Designing a nanobody against a SPOR domain-containing protein

The target is a SPOR domain-containing protein from Aurantimonadaceae: MTRMLALAAAFAAIVTTGATPAQASGCGWYALGGAFQSRNAAYNQAGDLDASVYDLDDSDSPNAGKGFYVVALGPVRRSQANEYRREFRRNGVRSAYVKRMCFYGPRL

The starting nanobody, numbered sequentially along the chain: QVQLVESGGGLVQPGRSLRLSCAASGYSIALRTMAWYRQAPGKQRELVASITSQGETKYADSVKGRFTISRDNGKNTVYLQMNSLKPEDTAVYYCNVNRNRYWGQGTQVTVSS

Predicted complex (target, then binder):
Amino acid sequence: MTRMLALAAAFAAIVTTGATPAQASGCGWYALGGAFQSRNAAYNQAGDLDASVYDLDDSDSPNAGKGFYVVALGPVRRSQANEYRREFRRNGVRSAYVKRMCFYGPRL
Amino acid sequence: QVQLVESGGGLVQPGRSLRLSCAASGYSIALRTMAWYRQAPGKQRELVASITSQGETKYADSVKGRFTISRDNGKNTVYLQMNSLKPEDTAVYYCNVNRNRYWGQGTQVTVSS
């Protein structure tokens, strides 16, 4: 009985008091398809590329704090990110590149 | 090597249902918009349905209310449930990653008495 009560309490307390995991994106390889100070410009580019928008201020980038939004796909394995970069280049983003980085906020 | 494999097509009578599947390998679909297209003989390929990575769906007017696109990212698979099939739905059906270079072979759907 005591072990069952402790397990039940632990399950209930952990499950019910646990917040949904933060929407931190994560660390890994990303393909980047542009950076914009306008959120709408970032969304337009992301729509053209079938990609996502991230807030660079919520990242480990040395350019965090400068008010940029980035168009990117990730995190994925490096080979998948390189495939995305080639796709971005074929769709007119010749400056597309692959970088290992962390985003701490949600996809916008 | 990236592959998309469509299945579930066949010959059915009008009013019946079919469910198409598109299994992807060598490529994760989780971050990408997936789409079903169809092409009847002598016609241009047309978009039937699409579903974004976040689950938002769009449908051609001719199939709204009858077809449902869905995805299972855990199985790396996209589906097309086709209800109330009509002879006009006869075509080869293809899945695709947002109109990019990854196309499947197609699966034939024939609706005829």
């Amino acid at each position: 009985m005591t072990r069952m009560l402790a397990l039940a309490a632990a399950f209930a307390a952990i499950v019910t008091t646990g917040a949904t995991p933060a929407q931190a994106s994560g660390c890994g390889w990303y393909a980047l398809g542009g950076a914009f100070q306008s959120r709408n410009a970032a969304y337009n580019q992301a729509g053209d590329l079938d990609a996502s928008v991230y807030d660079l201020d919520d990242s480990d980038s040395p350019n965090a704090g400068k008010g940029f939004y980035v168009v990117a796909l990730g995190p994925v394995r490096r080979s998948q990110a390189n495939e995305y970069r080639r796709e971005f280049r074929r769709n007119g983003v010749r400056s597309a590149y692959v970088k290992r980085m962390c985003f701490y906020g949600p996809r916008l | 090597q990236v592959q998309l494999v469509e299945s579930g097509g066949g010959l059915v009578q009008p009013g019946r249902s079919l469910r198409l599947s598109c299994a992807a390998s060598g490529y994760s679909i989780a971050l990408r918009t997936m789409a079903w297209y169809r092409q009847a003989p002598g016609k241009q390929r047309e978009l039937v349905a699409s579903i974004t990575s976040q689950g938002e769906t769009k449908y051609a007017d001719s199939v709204k209310g009858r077809f449902t696109i869905s995805r299972d990212n855990g199985k790396n698979t996209v589906y097309l449930q086709m209800n109330s099939l009509k002879p006009e739905d006869t075509a080869v059906y293809y899945c695709n990653v947002n109109r990019n270079r990854y196309w499947g072979q197609g699966t034939q759907v024939t609706v005829s008495s």

Nothing here has been measured: every structure and every effect on binding is a model's prediction.

Problem: What happens when the binder changes from R to S at position 101, in CDR3?

Solution: Predicted affinity increases, and this variant becomes the reference. R101 forms a salt bridge with target E83 but lies near the positively charged target R90. Serine makes no lasting contact, while binder Y27 gains packing against target E83 and E87 and a hydrogen bond to E87. Less repulsion and a better seated Y27 may outweigh the lost bridge.

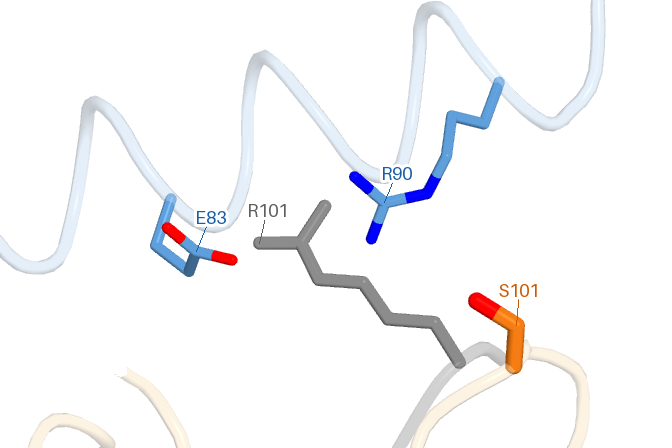
R to S at position 101, with the old side chain gray, the new one orange, and target E83 and R90 blue. Dashes in these pictures mark polar contacts in a single prediction; the text follows the consensus of the predictions, so the two can differ.

Problem: How do N to G at position 98 and R to K at position 99, both in CDR3, fare?

Solution: The pair comes out ahead in the prediction and is carried forward. Position 98 only grazes target D50, before and after. Where R99 has no stable partner, K99 hydrogen-bonds to the backbone of target G47, although binder S28 loses its packing against target Q80. The new bond may help, but neither replacement is tested alone.

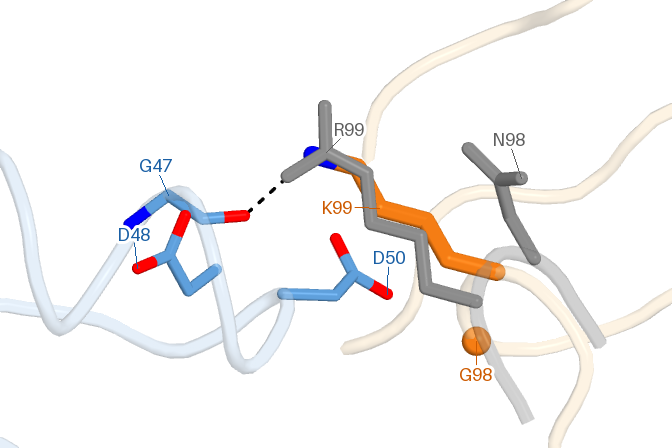
N to G at position 98 and R to K at position 99, with target G47, D48 and D50.

Problem: What follows from R to N at position 32, in CDR1, with Y to N at position 102, in CDR3?

Solution: A large predicted loss. In the reference, R32 forms salt bridges with target D50 and E87, hydrogen-bonds to the target backbone at L49 and D50, and rests against target L73 and Y84. Binder Y102 hydrogen-bonds to target E83 and lies against E83 and E87. The variant cannot be placed reliably; the short, neutral asparagines probably cannot maintain this network.

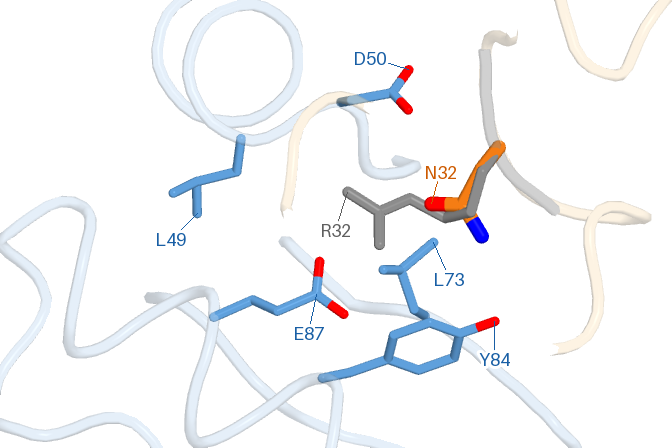
R to N at position 32, laid onto the reference pose, with target L49, D50, L73, Y84 and E87.

Problem: What about K to R at position 99 with Y to L at position 102?

Solution: By the model, this variant is much less likely to bind. R99 trades the bond to target G47 for packing and a backbone bond with target D48. L102 keeps no firm contact, and binder Y27 stops packing against target E87. A looser hold on the target's acidic helix is a plausible cause.

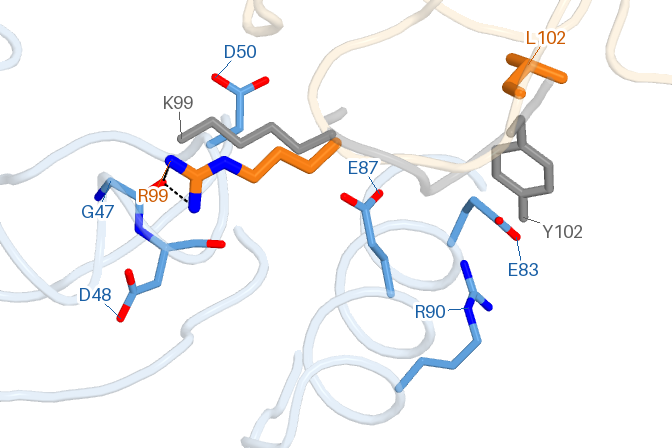
K to R at position 99 and Y to L at position 102, with target G47, D48, E83 and E87.

Problem: And if Y to L at position 102 comes with S to R at position 101?

Solution: Predicted affinity decreases. In the current reference, S101 touches and hydrogen-bonds to target E87. R101 instead forms a salt bridge with E87, lies against it and target L49, and bonds to the backbone of target D48. These additions apparently cannot offset L102 disengaging and binder Y27 losing its packing against target E83 and E87.

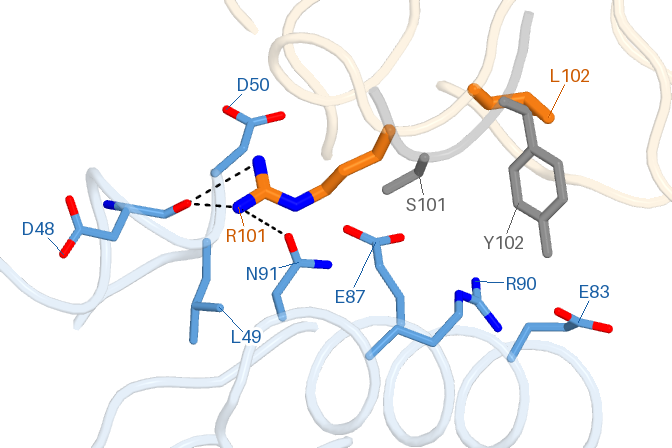
S to R at position 101 and Y to L at position 102, with target D48, L49, E83 and E87.

Problem: What does Y to L at position 102 do alone?

Solution: It falls far behind in the prediction, with no dependable placement. Leucine lacks both the hydroxyl that bonds to target E83 and the broad ring, so the tyrosine's polar tip, its shape or both seem important. The milder loss in the previous variant suggests that R101 partly compensates.

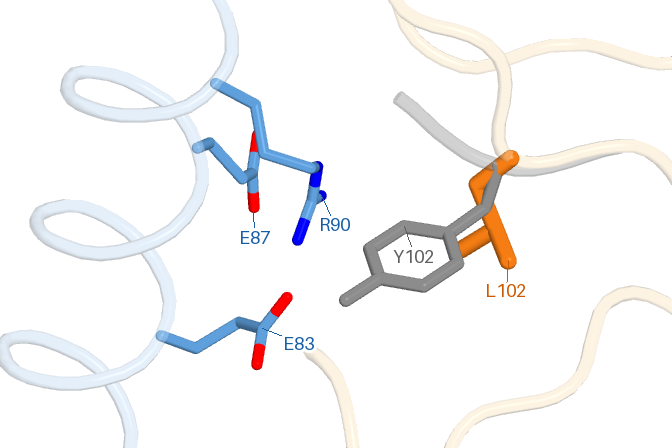
Y to L at position 102, laid onto the reference pose, with target E83, E87 and R90.

Problem: How does the binder respond to M to K at position 34, in CDR1, with K to R at position 99?

Solution: Predicted affinity drops sharply, and the model finds no convincing complex. M34 has no regular contact with the target, whereas K99 bonds to target G47. Losing that bond or disturbing the nanobody's own packing could contribute, but the contacts do not settle it.

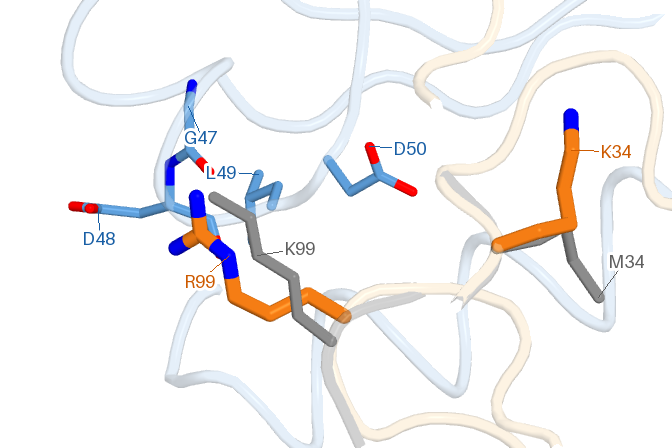
M to K at position 34 and K to R at position 99, laid onto the reference pose, with target G47, D48, L49 and D50.

Problem: What comes of S to V at position 28, in CDR1, with T to I at position 57, in CDR2?

Solution: A predicted gain, and both replacements join the reference. V28 keeps the backbone hydrogen bond to target Q80, adds one to target Y84 and packs against Q80. Position 57 has no persistent contact either way, but binder S53 gains a hydrogen bond to target R107. Branched valine may steady CDR1 against the helix, though an indirect contribution from I57 is also possible.

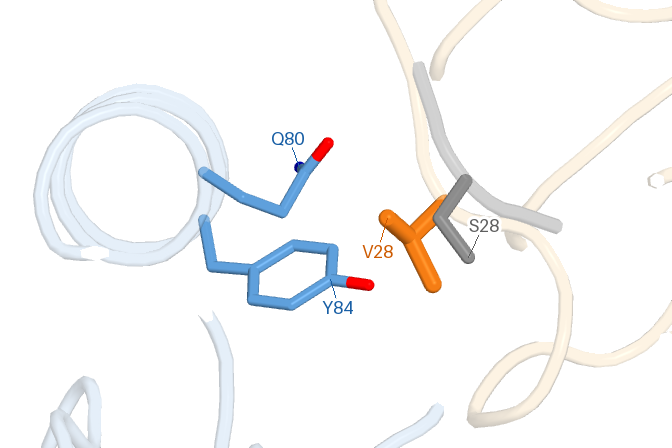
S to V at position 28, with target Q80 and Y84.

Problem: Where do R to H at position 32 and Y to F at position 102 leave the design?

Solution: Far behind in the prediction, without a trustworthy pose. Histidine is shorter than arginine and mostly uncharged, an unlikely bridge between target D50 and E87. Phenylalanine keeps the ring but lacks the hydroxyl for target E83. Either replacement could be responsible.

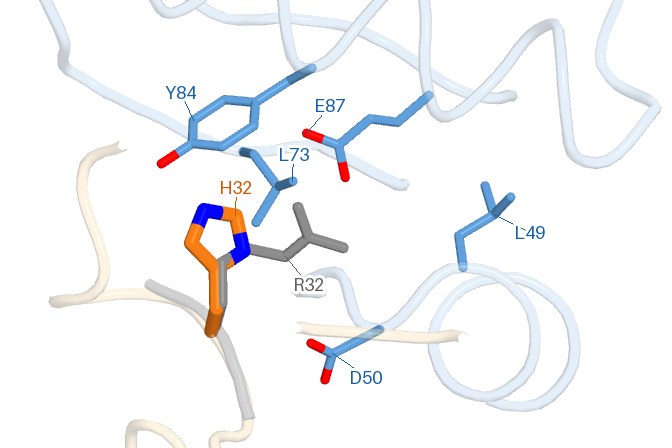
R to H at position 32, laid onto the reference pose, with target L49, D50, L73, Y84 and E87.

Problem: What is the effect of Y to R at position 102?

Solution: The model finds binding much less likely and cannot settle on an arrangement. Arginine could in principle pair with target E83, but opposite charge appears to be no substitute for the way tyrosine both rests against that residue and hydrogen-bonds to it.

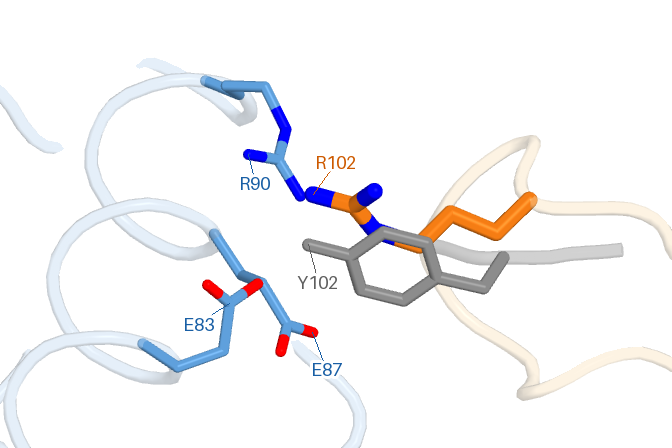
Y to R at position 102, laid onto the reference pose, with target E83, E87 and R90.

Problem: How does Y to P at position 27, in CDR1, turn out?

Solution: The predicted loss is large, and the variant's placement is uncertain. Y27 lies across target E83, Y84 and E87 and hydrogen-bonds to E87. Proline has neither that reach nor a hydrogen-bond donor, and it may also reshape the loop.

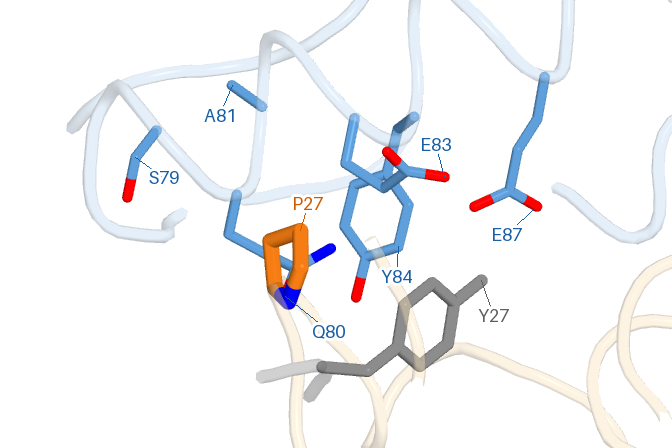
Y to P at position 27, laid onto the reference pose, with target Q80, E83, Y84 and E87.

Problem: What results from S to G at position 53, in CDR2, with K to R at position 99?

Solution: This variant comes out behind in the prediction. Glycine loses serine's hydrogen bond to target R107. R99 stays against target D50 and adds a salt bridge there, but gives up the bond to target G47. The bridge seems not to repay these losses, whose separate costs are unknown.

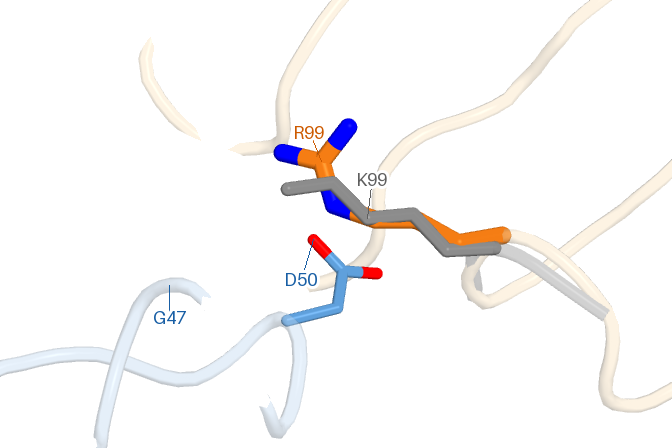
K to R at position 99, with target G47 and D50.

Problem: What does the model make of R to V at position 32?

Solution: Predicted affinity decreases steeply, and no reliable complex emerges. This single replacement shows that R32 matters to the prediction in its own right. Valine offers a nonpolar surface, but presumably lacks the length and charge needed between target D50 and E87.

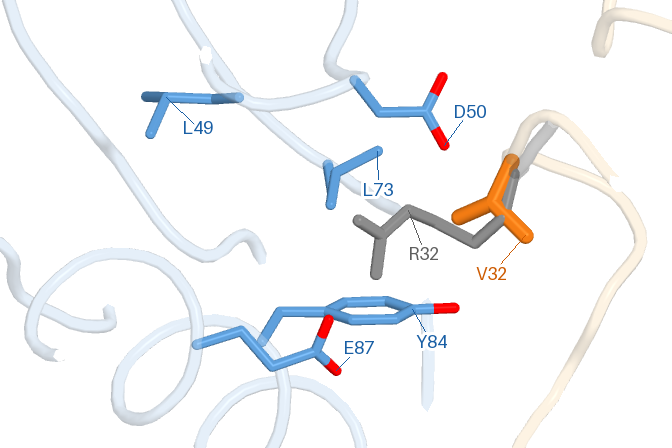
R to V at position 32, laid onto the reference pose, with target L49, D50, L73, Y84 and E87.

Problem: What if Y to P at position 27 accompanies S to M at position 101?

Solution: The result is a predicted loss, though smaller than with proline alone. P27 touches only target Q80. M101 lies against target L49 and E87 without serine's hydrogen bond. Binder Y102 shifts from target E83 to E87, and binder K99 loses its bond to target G47. Methionine's packing may cushion the removal of Y27.

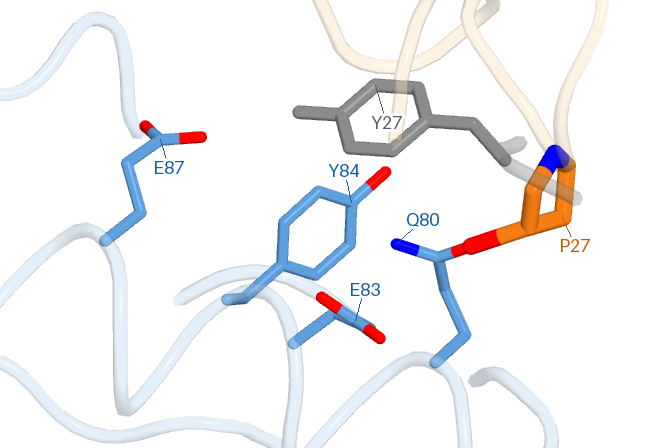
Y to P at position 27, with target Q80, E83, Y84 and E87.

Problem: How do M to K at position 34 and S to M at position 101 fare together?

Solution: They come out about level in the prediction, so the reference stays. K34, like M34, has no steady target partner. M101 merely brushes target L49, E87 and N91, while binder Y102 gains packing and a hydrogen bond at E87 and loses packing at target E83. These exchanges may balance. K34 is evidently tolerated in this combination.

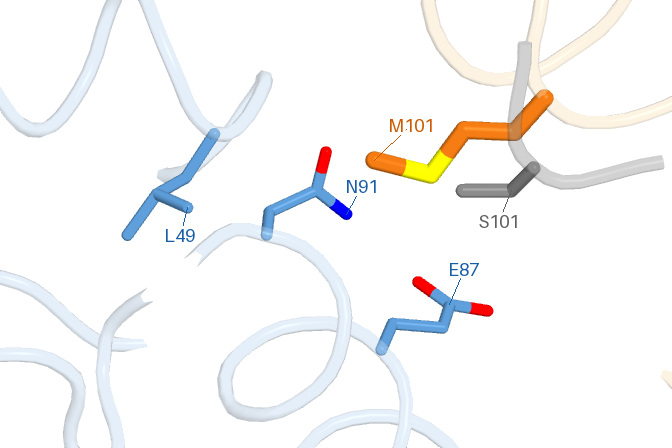
S to M at position 101, with target L49, E87 and N91.

Problem: And M to K at position 34 together with Y to P at position 27?

Solution: Binding becomes much less likely, by the model, and no clear pose is found. Proline alone already brings a large predicted loss, so removing Y27 from the target helix could explain this result without any contribution from K34.

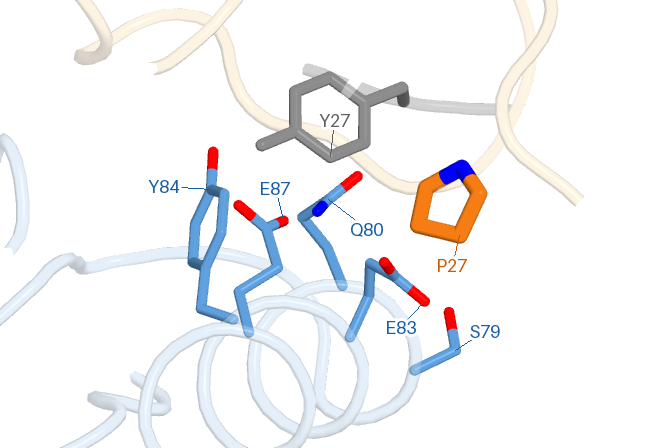
Y to P at position 27, laid onto the reference pose, with target S79, Q80, E83, Y84 and E87.

Problem: What happens with R to N at position 32 by itself?

Solution: It lands far behind in the prediction and cannot be positioned with confidence. Asparagine can form hydrogen bonds, but it is short and neutral. Taken with the valine result, this suggests that the site around target D50 and E87 needs reach and positive charge.

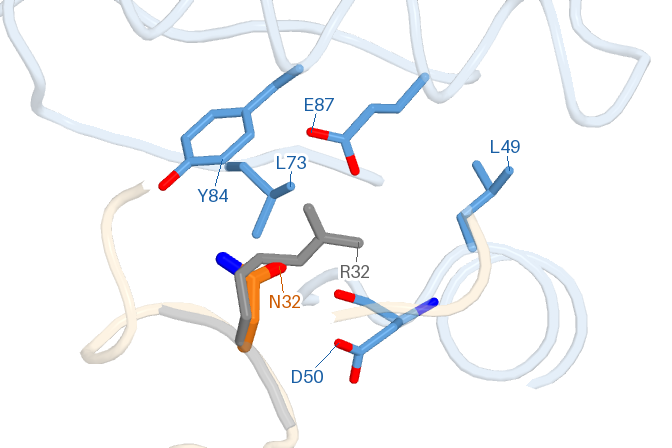
R to N at position 32, laid onto the reference pose, with target L49, D50, L73, Y84 and E87.

Problem: How does Y to H at position 27 compare with the reference?

Solution: Predicted affinity decreases. Histidine still rests against target Y84 but loses target E83 and E87. Binder V28 loses its backbone bond to target Q80, and binder Y102 gains a bond to E87 while losing packing at E83. The smaller ring seems to preserve part of tyrosine's role, which fits a milder loss than with proline alone.

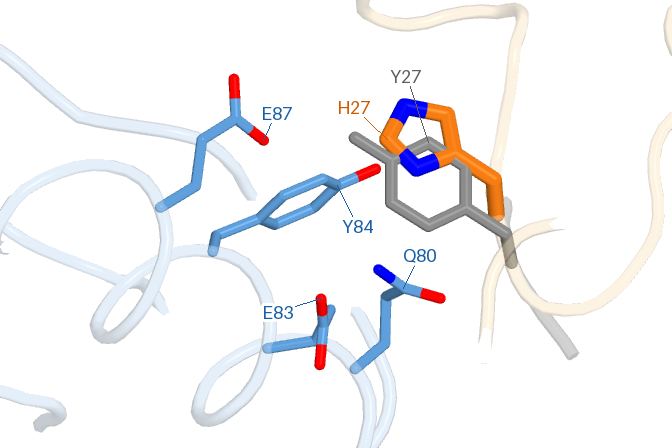
Y to H at position 27, with target Q80, E83, Y84 and E87.

Problem: What follows from G to L at position 26, in CDR1, with G to D at position 98?

Solution: A large predicted loss, with no credible placement. The glycines only skim the target, G26 at Q80 and G98 at D50. Aspartate may be repelled by target D50, or either loop may need glycine's small size and flexibility; the pair leaves this unresolved.

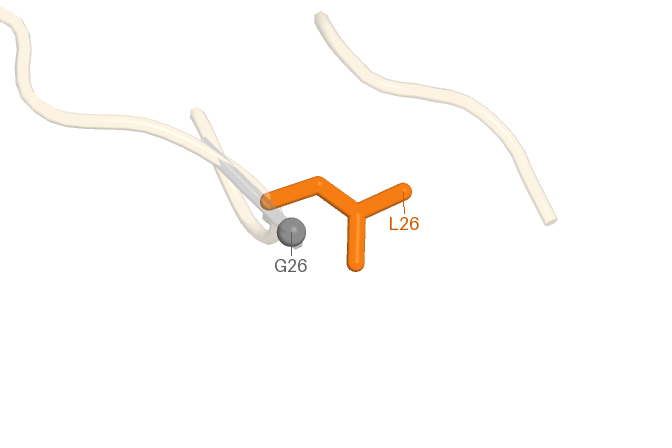
G to L at position 26, laid onto the reference pose.

The best design overall carries R to S at position 101, N to G at position 98, R to K at position 99, S to V at position 28 and T to I at position 57. It comes out far ahead of the start in the prediction, and its interface is modelled with moderate confidence.

Its sequence is: QVQLVESGGGLVQPGRSLRLSCAASGYVIALRTMAWYRQAPGKQRELVASITSQGEIKYADSVKGRFTISRDNGKNTVYLQMNSLKPEDTAVYYCNVGKNSYWGQGTQVTVSS

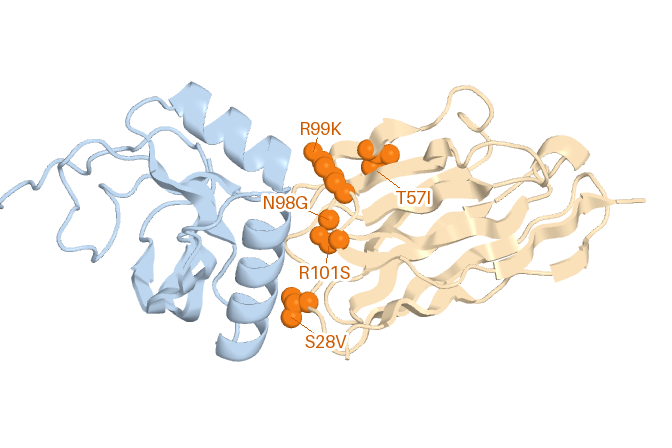
The whole final complex, with the target pale blue, the binder pale orange and the side chains that differ from the start as orange spheres.

The predictions favor a binder that engages the target's acidic D50, E83 and E87 while covering the neighboring L73 and Y84. Binder positions 32, 27 and 102 carry this interface. Position 32 calls for arginine, long and positive enough to link target D50 and E87. Positions 27 and 102 call for tyrosine, which can lie along the target helix and hydrogen-bond to its glutamates.

Around that core, the model favors serine over arginine at 101 when Y102 is present, G98 together with K99, and V28 together with I57. Binder L31 covers target L73 and G74, binder T33 bonds to target D50, and binder S53 bonds to target R107, though none of these is tested alone.

The predictions argue against short or neutral residues at 32, proline or histidine at 27, and leucine or arginine at 102. Returning to arginine at 99, or giving up the glycines at 26 and 98, also looks unfavorable, although only in combined replacements. Even on this acidic surface, extra positive charge brings no dependable predicted gain, and the model prefers side chains whose shape fits as well as their chemistry.